Client: The target is the Wzt C-terminal domain-containing protein from a Chloroflexota bacterium.

Target sequence: MRTNFAFLCDAAAQGAEGKISALGIGISQLHAQQVPVQRPQMVLVAQIGFDADEAGTKQLSVRLIDADGGNVIQPVDGQIVFNAPDGALSPVAQVMLEFALVTFPQFGVYSVDLSIDEQSIASLPLEVLPLQPSLA

Starting minibinder: MRYRLVFYGREDAEIEEIVRRFNEAVEAAADDDERAERLMRRYMRILIRYMRERGYPNGAFLFEPVD

Consultant: All structures and binding outcomes here are computed predictions, with no measurements behind them.

Client: What does M40I+N58Q do? The binder's helical Met40 rests on target Ala13 and Met96, and its loop residue Asn58 meets target Ile73.

Consultant: It gives a poorer predicted binder, so the starting design remains the running best. No reliable binding arrangement emerges, leaving the cause unclear.

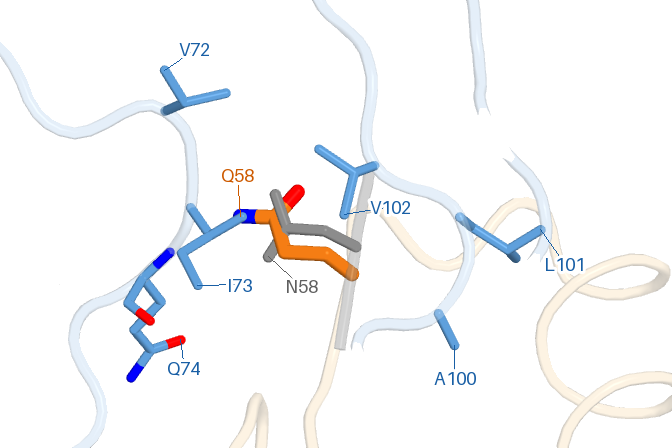
N58Q near target Ile73 and Leu101, with the old side chain gray, the new one orange and target residues blue. Here and below, any dashes link polar atoms that lie close in one sampled model; the discussion ignores those that don't recur across predictions.

Client: And D33A+G59P? Binder Asp33 contacts target Gly15 and Ala16, hydrogen-bonding to the latter's backbone. Binder Gly59 pairs backbone to backbone with target Ala100.

Consultant: This is predicted to be strongly deleterious, and the complex cannot be modelled with confidence. Proline lacks an amide hydrogen and may disrupt strand pairing, though D33A could contribute.

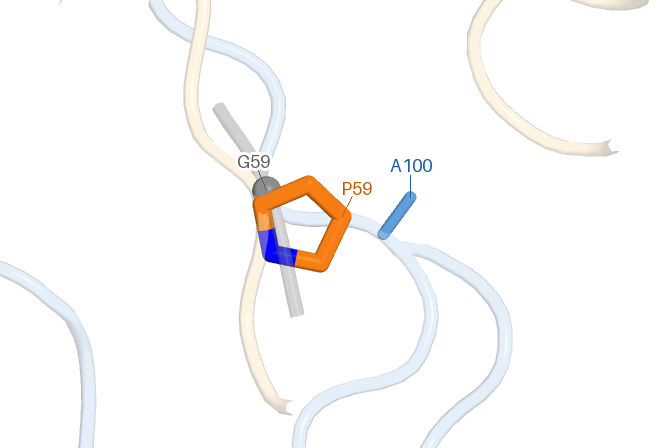
G59P beside target Ala100.

Client: How about R2K+L62V? Binder Arg2 grazes target Ala16, while the binder's strand residue Leu62 lies against target Leu60 and Leu97.

Consultant: The pair is expected to hurt badly. Its placement is uncertain, so I can only suggest that valine falls short of those two leucines.

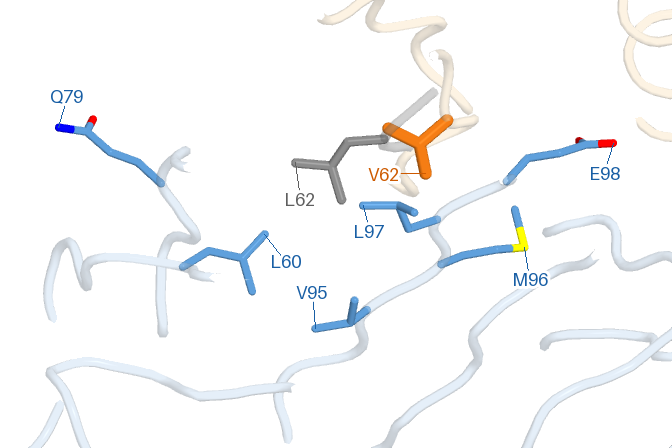
L62V, overlaid on the earlier pose, near target Leu60 and Leu97.

Client: What about M40Q+E64T? Binder Met40 sits on target Ala13 and Met96, and binder Glu64 just brushes target Gln79.

Consultant: This is a far better predicted binder and becomes the running best. Gln40 keeps the Ala13 contact and hydrogen-bonds to the backbone of target Ala12 and Gln14, while Thr64 only skims target Gln79 and Ile80. The glutamine amide plausibly satisfies exposed backbone groups as methionine cannot, although neither replacement is isolated.

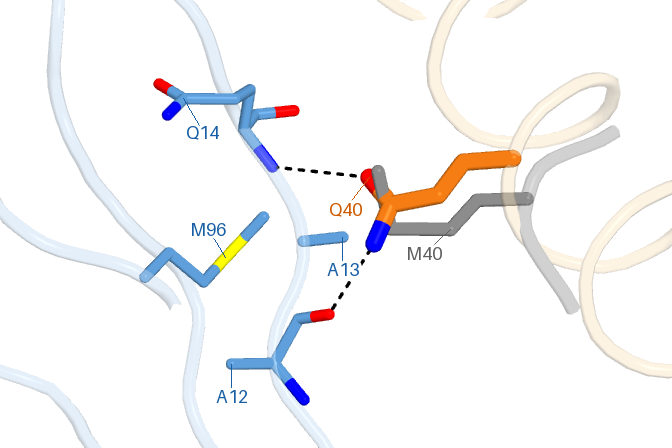
M40Q among target Ala12, Ala13, Gln14 and Met96.

Client: From there, Y8F+I48P? Binder Tyr8 lies on target Val76 and Gly78, and binder Ile48 on target Gln41.

Consultant: The variant is a much poorer predicted binder, with no trustworthy placement. Position 48 is helical, so proline probably distorts the fold there, but this pair cannot apportion blame.

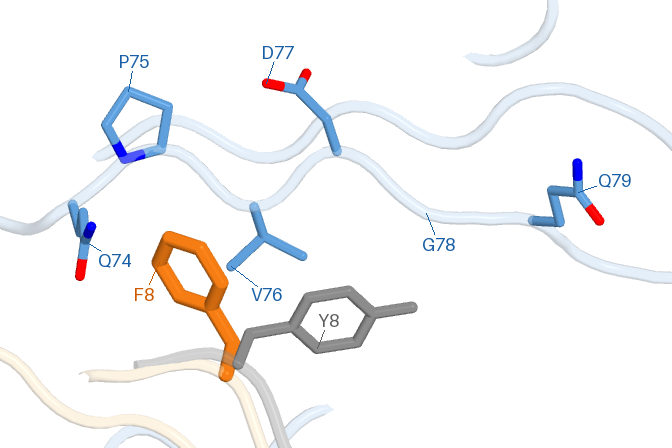
Y8F, superimposed on the earlier pose, by target Val76, Asp77 and Gly78.

Client: And I48V+F63D? Binder Ile48 touches target Gln41. Binder Phe63 both rests on target Met96 and shares a backbone hydrogen bond with it.

Consultant: These replacements are expected to hurt greatly. There is no dependable structure to inspect, but placing a charge against nonpolar Met96 is probably costly, and valine may also suit the helix less.

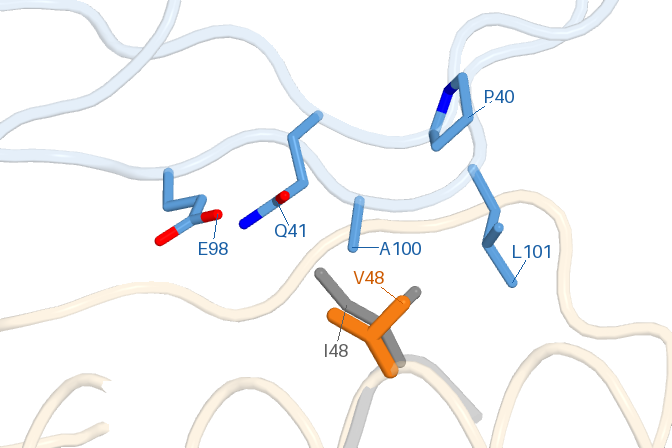
I48V, overlaid on the earlier pose, near target Gln41 and Glu98.

Client: How does M44F+L62M fare? The binder's helical Met44 contacts target Glu98, and its Leu62 contacts target Leu60 and Leu97.

Consultant: It is predicted to be deleterious. Met62 retains both leucines, and Phe44 reaches target Gln41 and Ala100 besides Glu98. Binder Phe63 gains target Gln14, but binder Ile48 trades Gln41 for Ala100, and binder Gln40 loses its bond to target Ala12. The bulky ring may push its neighbours out of favorable positions.

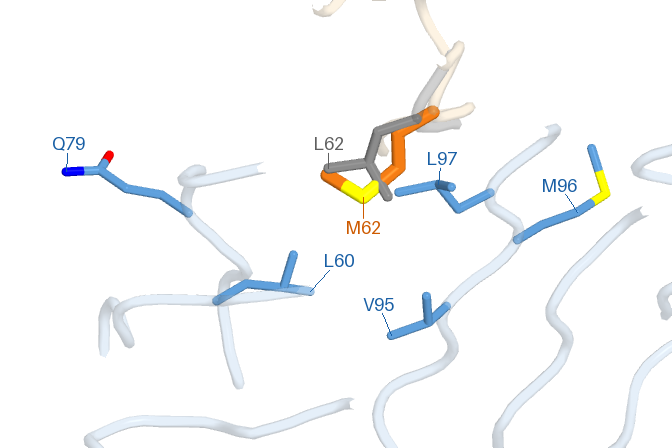
L62M beside target Leu60 and Leu97.

Client: What about D33S+I48R? On the binder's helix, Asp33 now rests on target Gly15 and Ala16, and Ile48 on target Gln41.

Consultant: That is expected to help, and both replacements join the running best. Ser33 keeps only Ala16. Arg48 stays against Gln41, hydrogen-bonds to it and forms a salt bridge with target Glu98. A long, positive side chain likely suits this polar, acidic spot, though serine may share the credit.

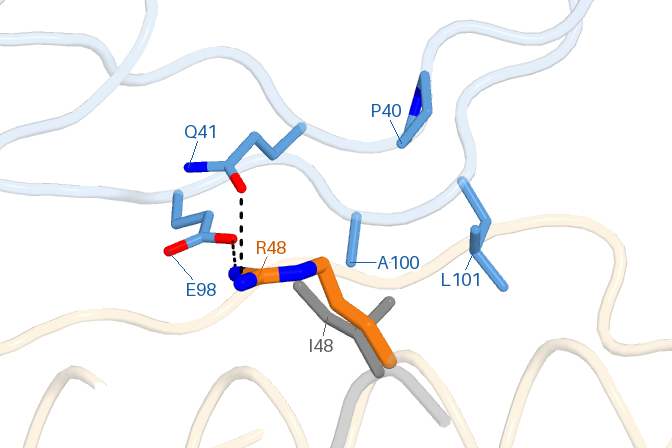
I48R near target Gln41 and Glu98.

Client: And M1R? The binder's terminal Met1 has no consistent target contact.

Consultant: It is predicted to be neutral and is not kept. Arginine finds no lasting partner either, presumably because it lies away from the interface.

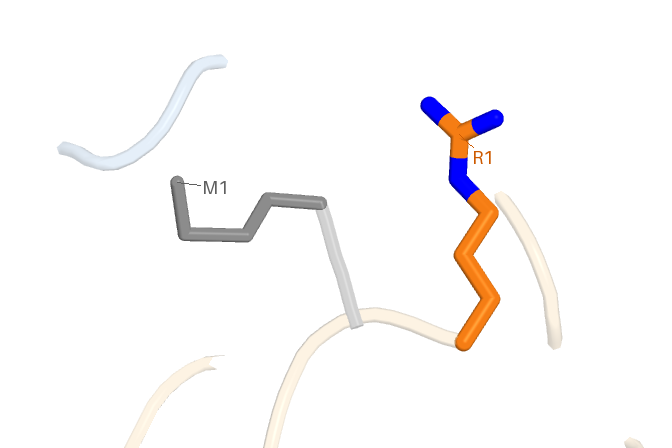
M1R, with the old binder overlaid on the new pose and no target residue close enough to draw.

Client: What does Y8F do alone? Tyr8, on the binder's first strand, lies along target Val76, Asp77 and Gly78.

Consultant: Predicted binding is essentially unchanged, so tyrosine stays. Phenylalanine makes the same contacts, suggesting the hydroxyl is dispensable. That points to proline as the likely problem in Y8F+I48P.

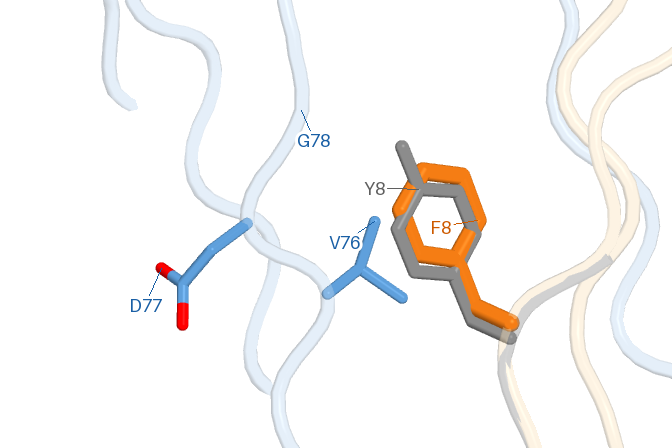
Y8F alongside target Val76, Asp77 and Gly78.

Client: How about R48N+F61Y? Binder Arg48 engages target Gln41 and Glu98. Binder Phe61 pairs with the backbone of Glu98 and leans on target Ala100.

Consultant: This makes a far poorer predicted binder, without a reliable pose. Asparagine cannot form the salt bridge, and the added hydroxyl might fit badly near Ala100; either could matter.

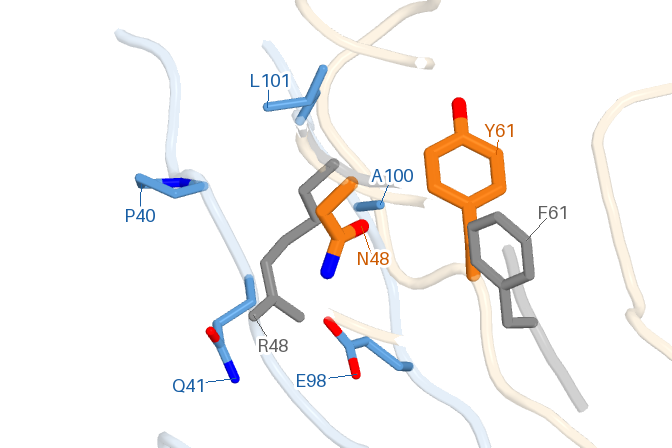
R48N+F61Y, laid over the earlier pose, near target Gln41, Glu98 and Ala100.

Client: And S33A+R48N? Binder Ser33 touches target Ala16, while Arg48 has those same bonds to target Gln41 and Glu98.

Consultant: It is predicted to be highly deleterious. Ala33 retains Ala16, but Asn48 merely grazes target Pro40, Glu98, Ala100 and Leu101. Binder Met51 loses Leu101, although binder Asn58 gains hydrogen bonds to the backbone of target Val72 and Thr103. Both variants containing R48N suffer, making the loss of arginine the likeliest cause.

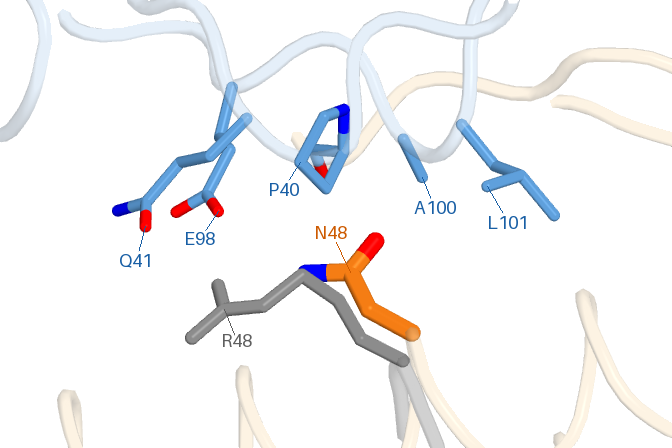
R48N near target Pro40, Gln41, Glu98, Ala100 and Leu101.

Client: What about Y56M? Tyr56, in a binder loop, lightly touches target Gln38 and Leu101.

Consultant: This replacement is predicted to be beneficial and enters the running best. Met56 itself only brushes Leu101, but binder Asn58 now hydrogen-bonds to the backbone of target Val72, Leu101 and Thr103. Meanwhile binder Arg48 loses its hydrogen bond to target Gln41, and binder Ala60 leaves target Leu97. The benefit seems indirect: a flexible, nonaromatic side chain may let the loop settle against the target.

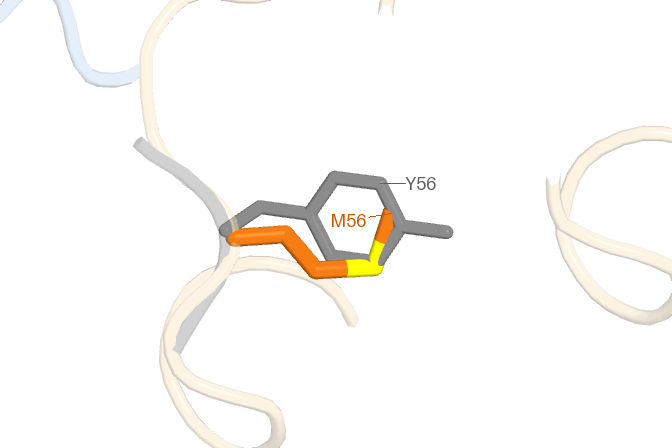
Y56M, with no target residue near enough to show.

Client: And P57T? Binder Pro57 makes glancing contact with target Gln38, Ala100, Leu101 and Thr103.

Consultant: It is expected to make little difference, so proline remains. Threonine skims the same residues, suggesting the loop does not depend on proline's rigidity.

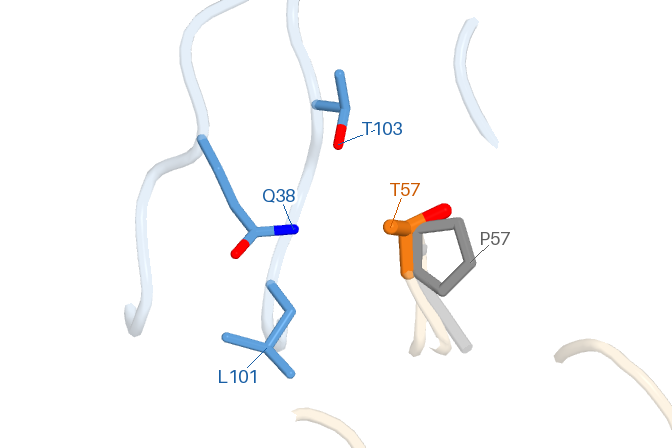
P57T near target Gln38, Leu101 and Thr103.

Client: How does R52K+F63Y do? Binder Arg52 lies against target Leu101, and binder Phe63 holds target Met96 through packing and a backbone bond.

Consultant: The combination is expected to hurt. Tyr63 preserves both interactions, but Lys52 scarcely reaches target Gln38 and Leu101. Binder Asn58 loses its bonds to target Leu101 and Thr103, while binder Ala60 regains target Leu97. Lysine may support the loop less well, though the two effects cannot be separated.

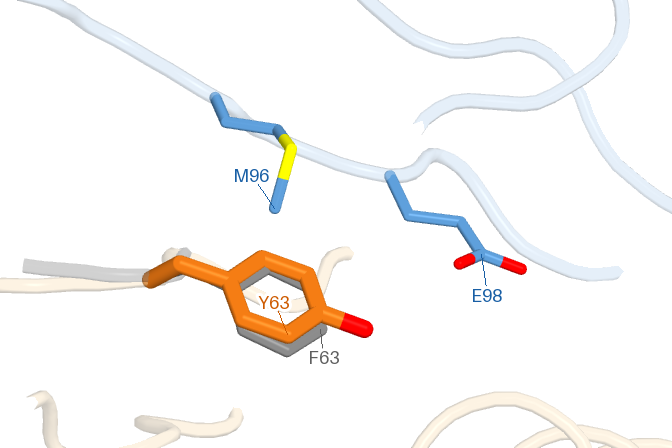
F63Y beside target Met96 and Glu98.

Client: And M56F? Binder Met56 has only faint contact with target Leu101.

Consultant: The result is a poorer predicted binder. Phe56 grazes target Gln38 and Leu101, as tyrosine does. The binder's Arg48 hydrogen bond and Ala60 contact return, while its Asn58 loses backbone pairing with Leu101. This partial reversal supports the idea that an aromatic ring here hinders the loop.

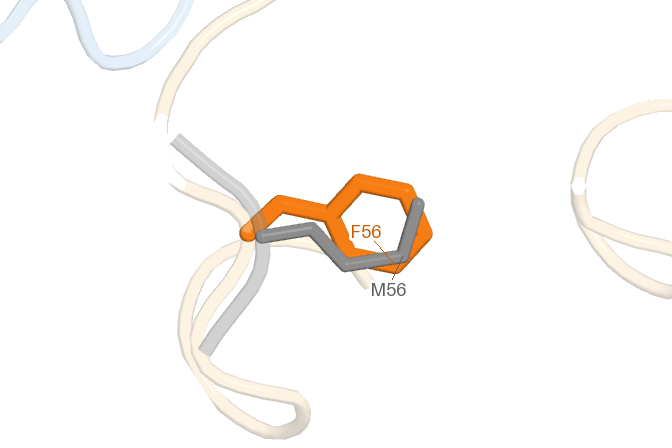
M56F, with no target residue within drawing distance.

Client: Which design comes out best overall?

Consultant: The one carrying D33S+M40Q+I48R+Y56M+E64T, a far better predicted binder than the start, with a confidently modelled interface.

Final sequence: MRYRLVFYGREDAEIEEIVRRFNEAVEAAADDSERAERLQRRYMRILRRYMRERGMPNGAFLFTPVD

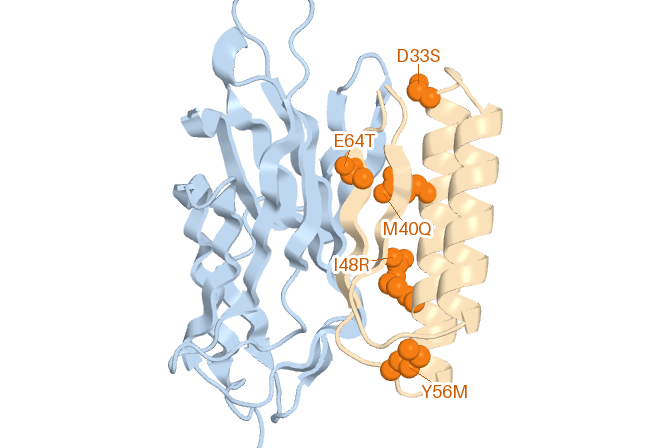
The whole final complex, with the target pale blue, the binder pale orange and side chains that differ from the start as orange spheres.

Client: What does this target want from a binder?

Consultant: The predictions favor a binder strand whose Gly59, Phe61 and Phe63 pair with the backbone of target Ala100, Glu98 and Met96. Nonpolar side chains back up that pairing, including binder Leu62 against target Leu60 and Leu97. At one end, binder Thr64 bonds to the backbone of target Gln79 in the final model. At the other, binder Asn58 bonds to target Val72, Leu101 and Thr103, apparently helped by flexible Met56.

On the binder's helix, they favor glutamine at 40 for the backbone of target Ala12 and Gln14, and arginine at 48 for target Glu98, although each arrives with a second replacement. Binder Met51 and Arg52 cover target Leu101, and either tyrosine or phenylalanine serves at binder position 8.

They disfavor aromatic rings at binder position 56. Less certainly, because the evidence comes from paired replacements, they argue against proline within the contacting helix or strand, a short side chain at 48 or 62, extra bulk at 44 and a negative charge at 63.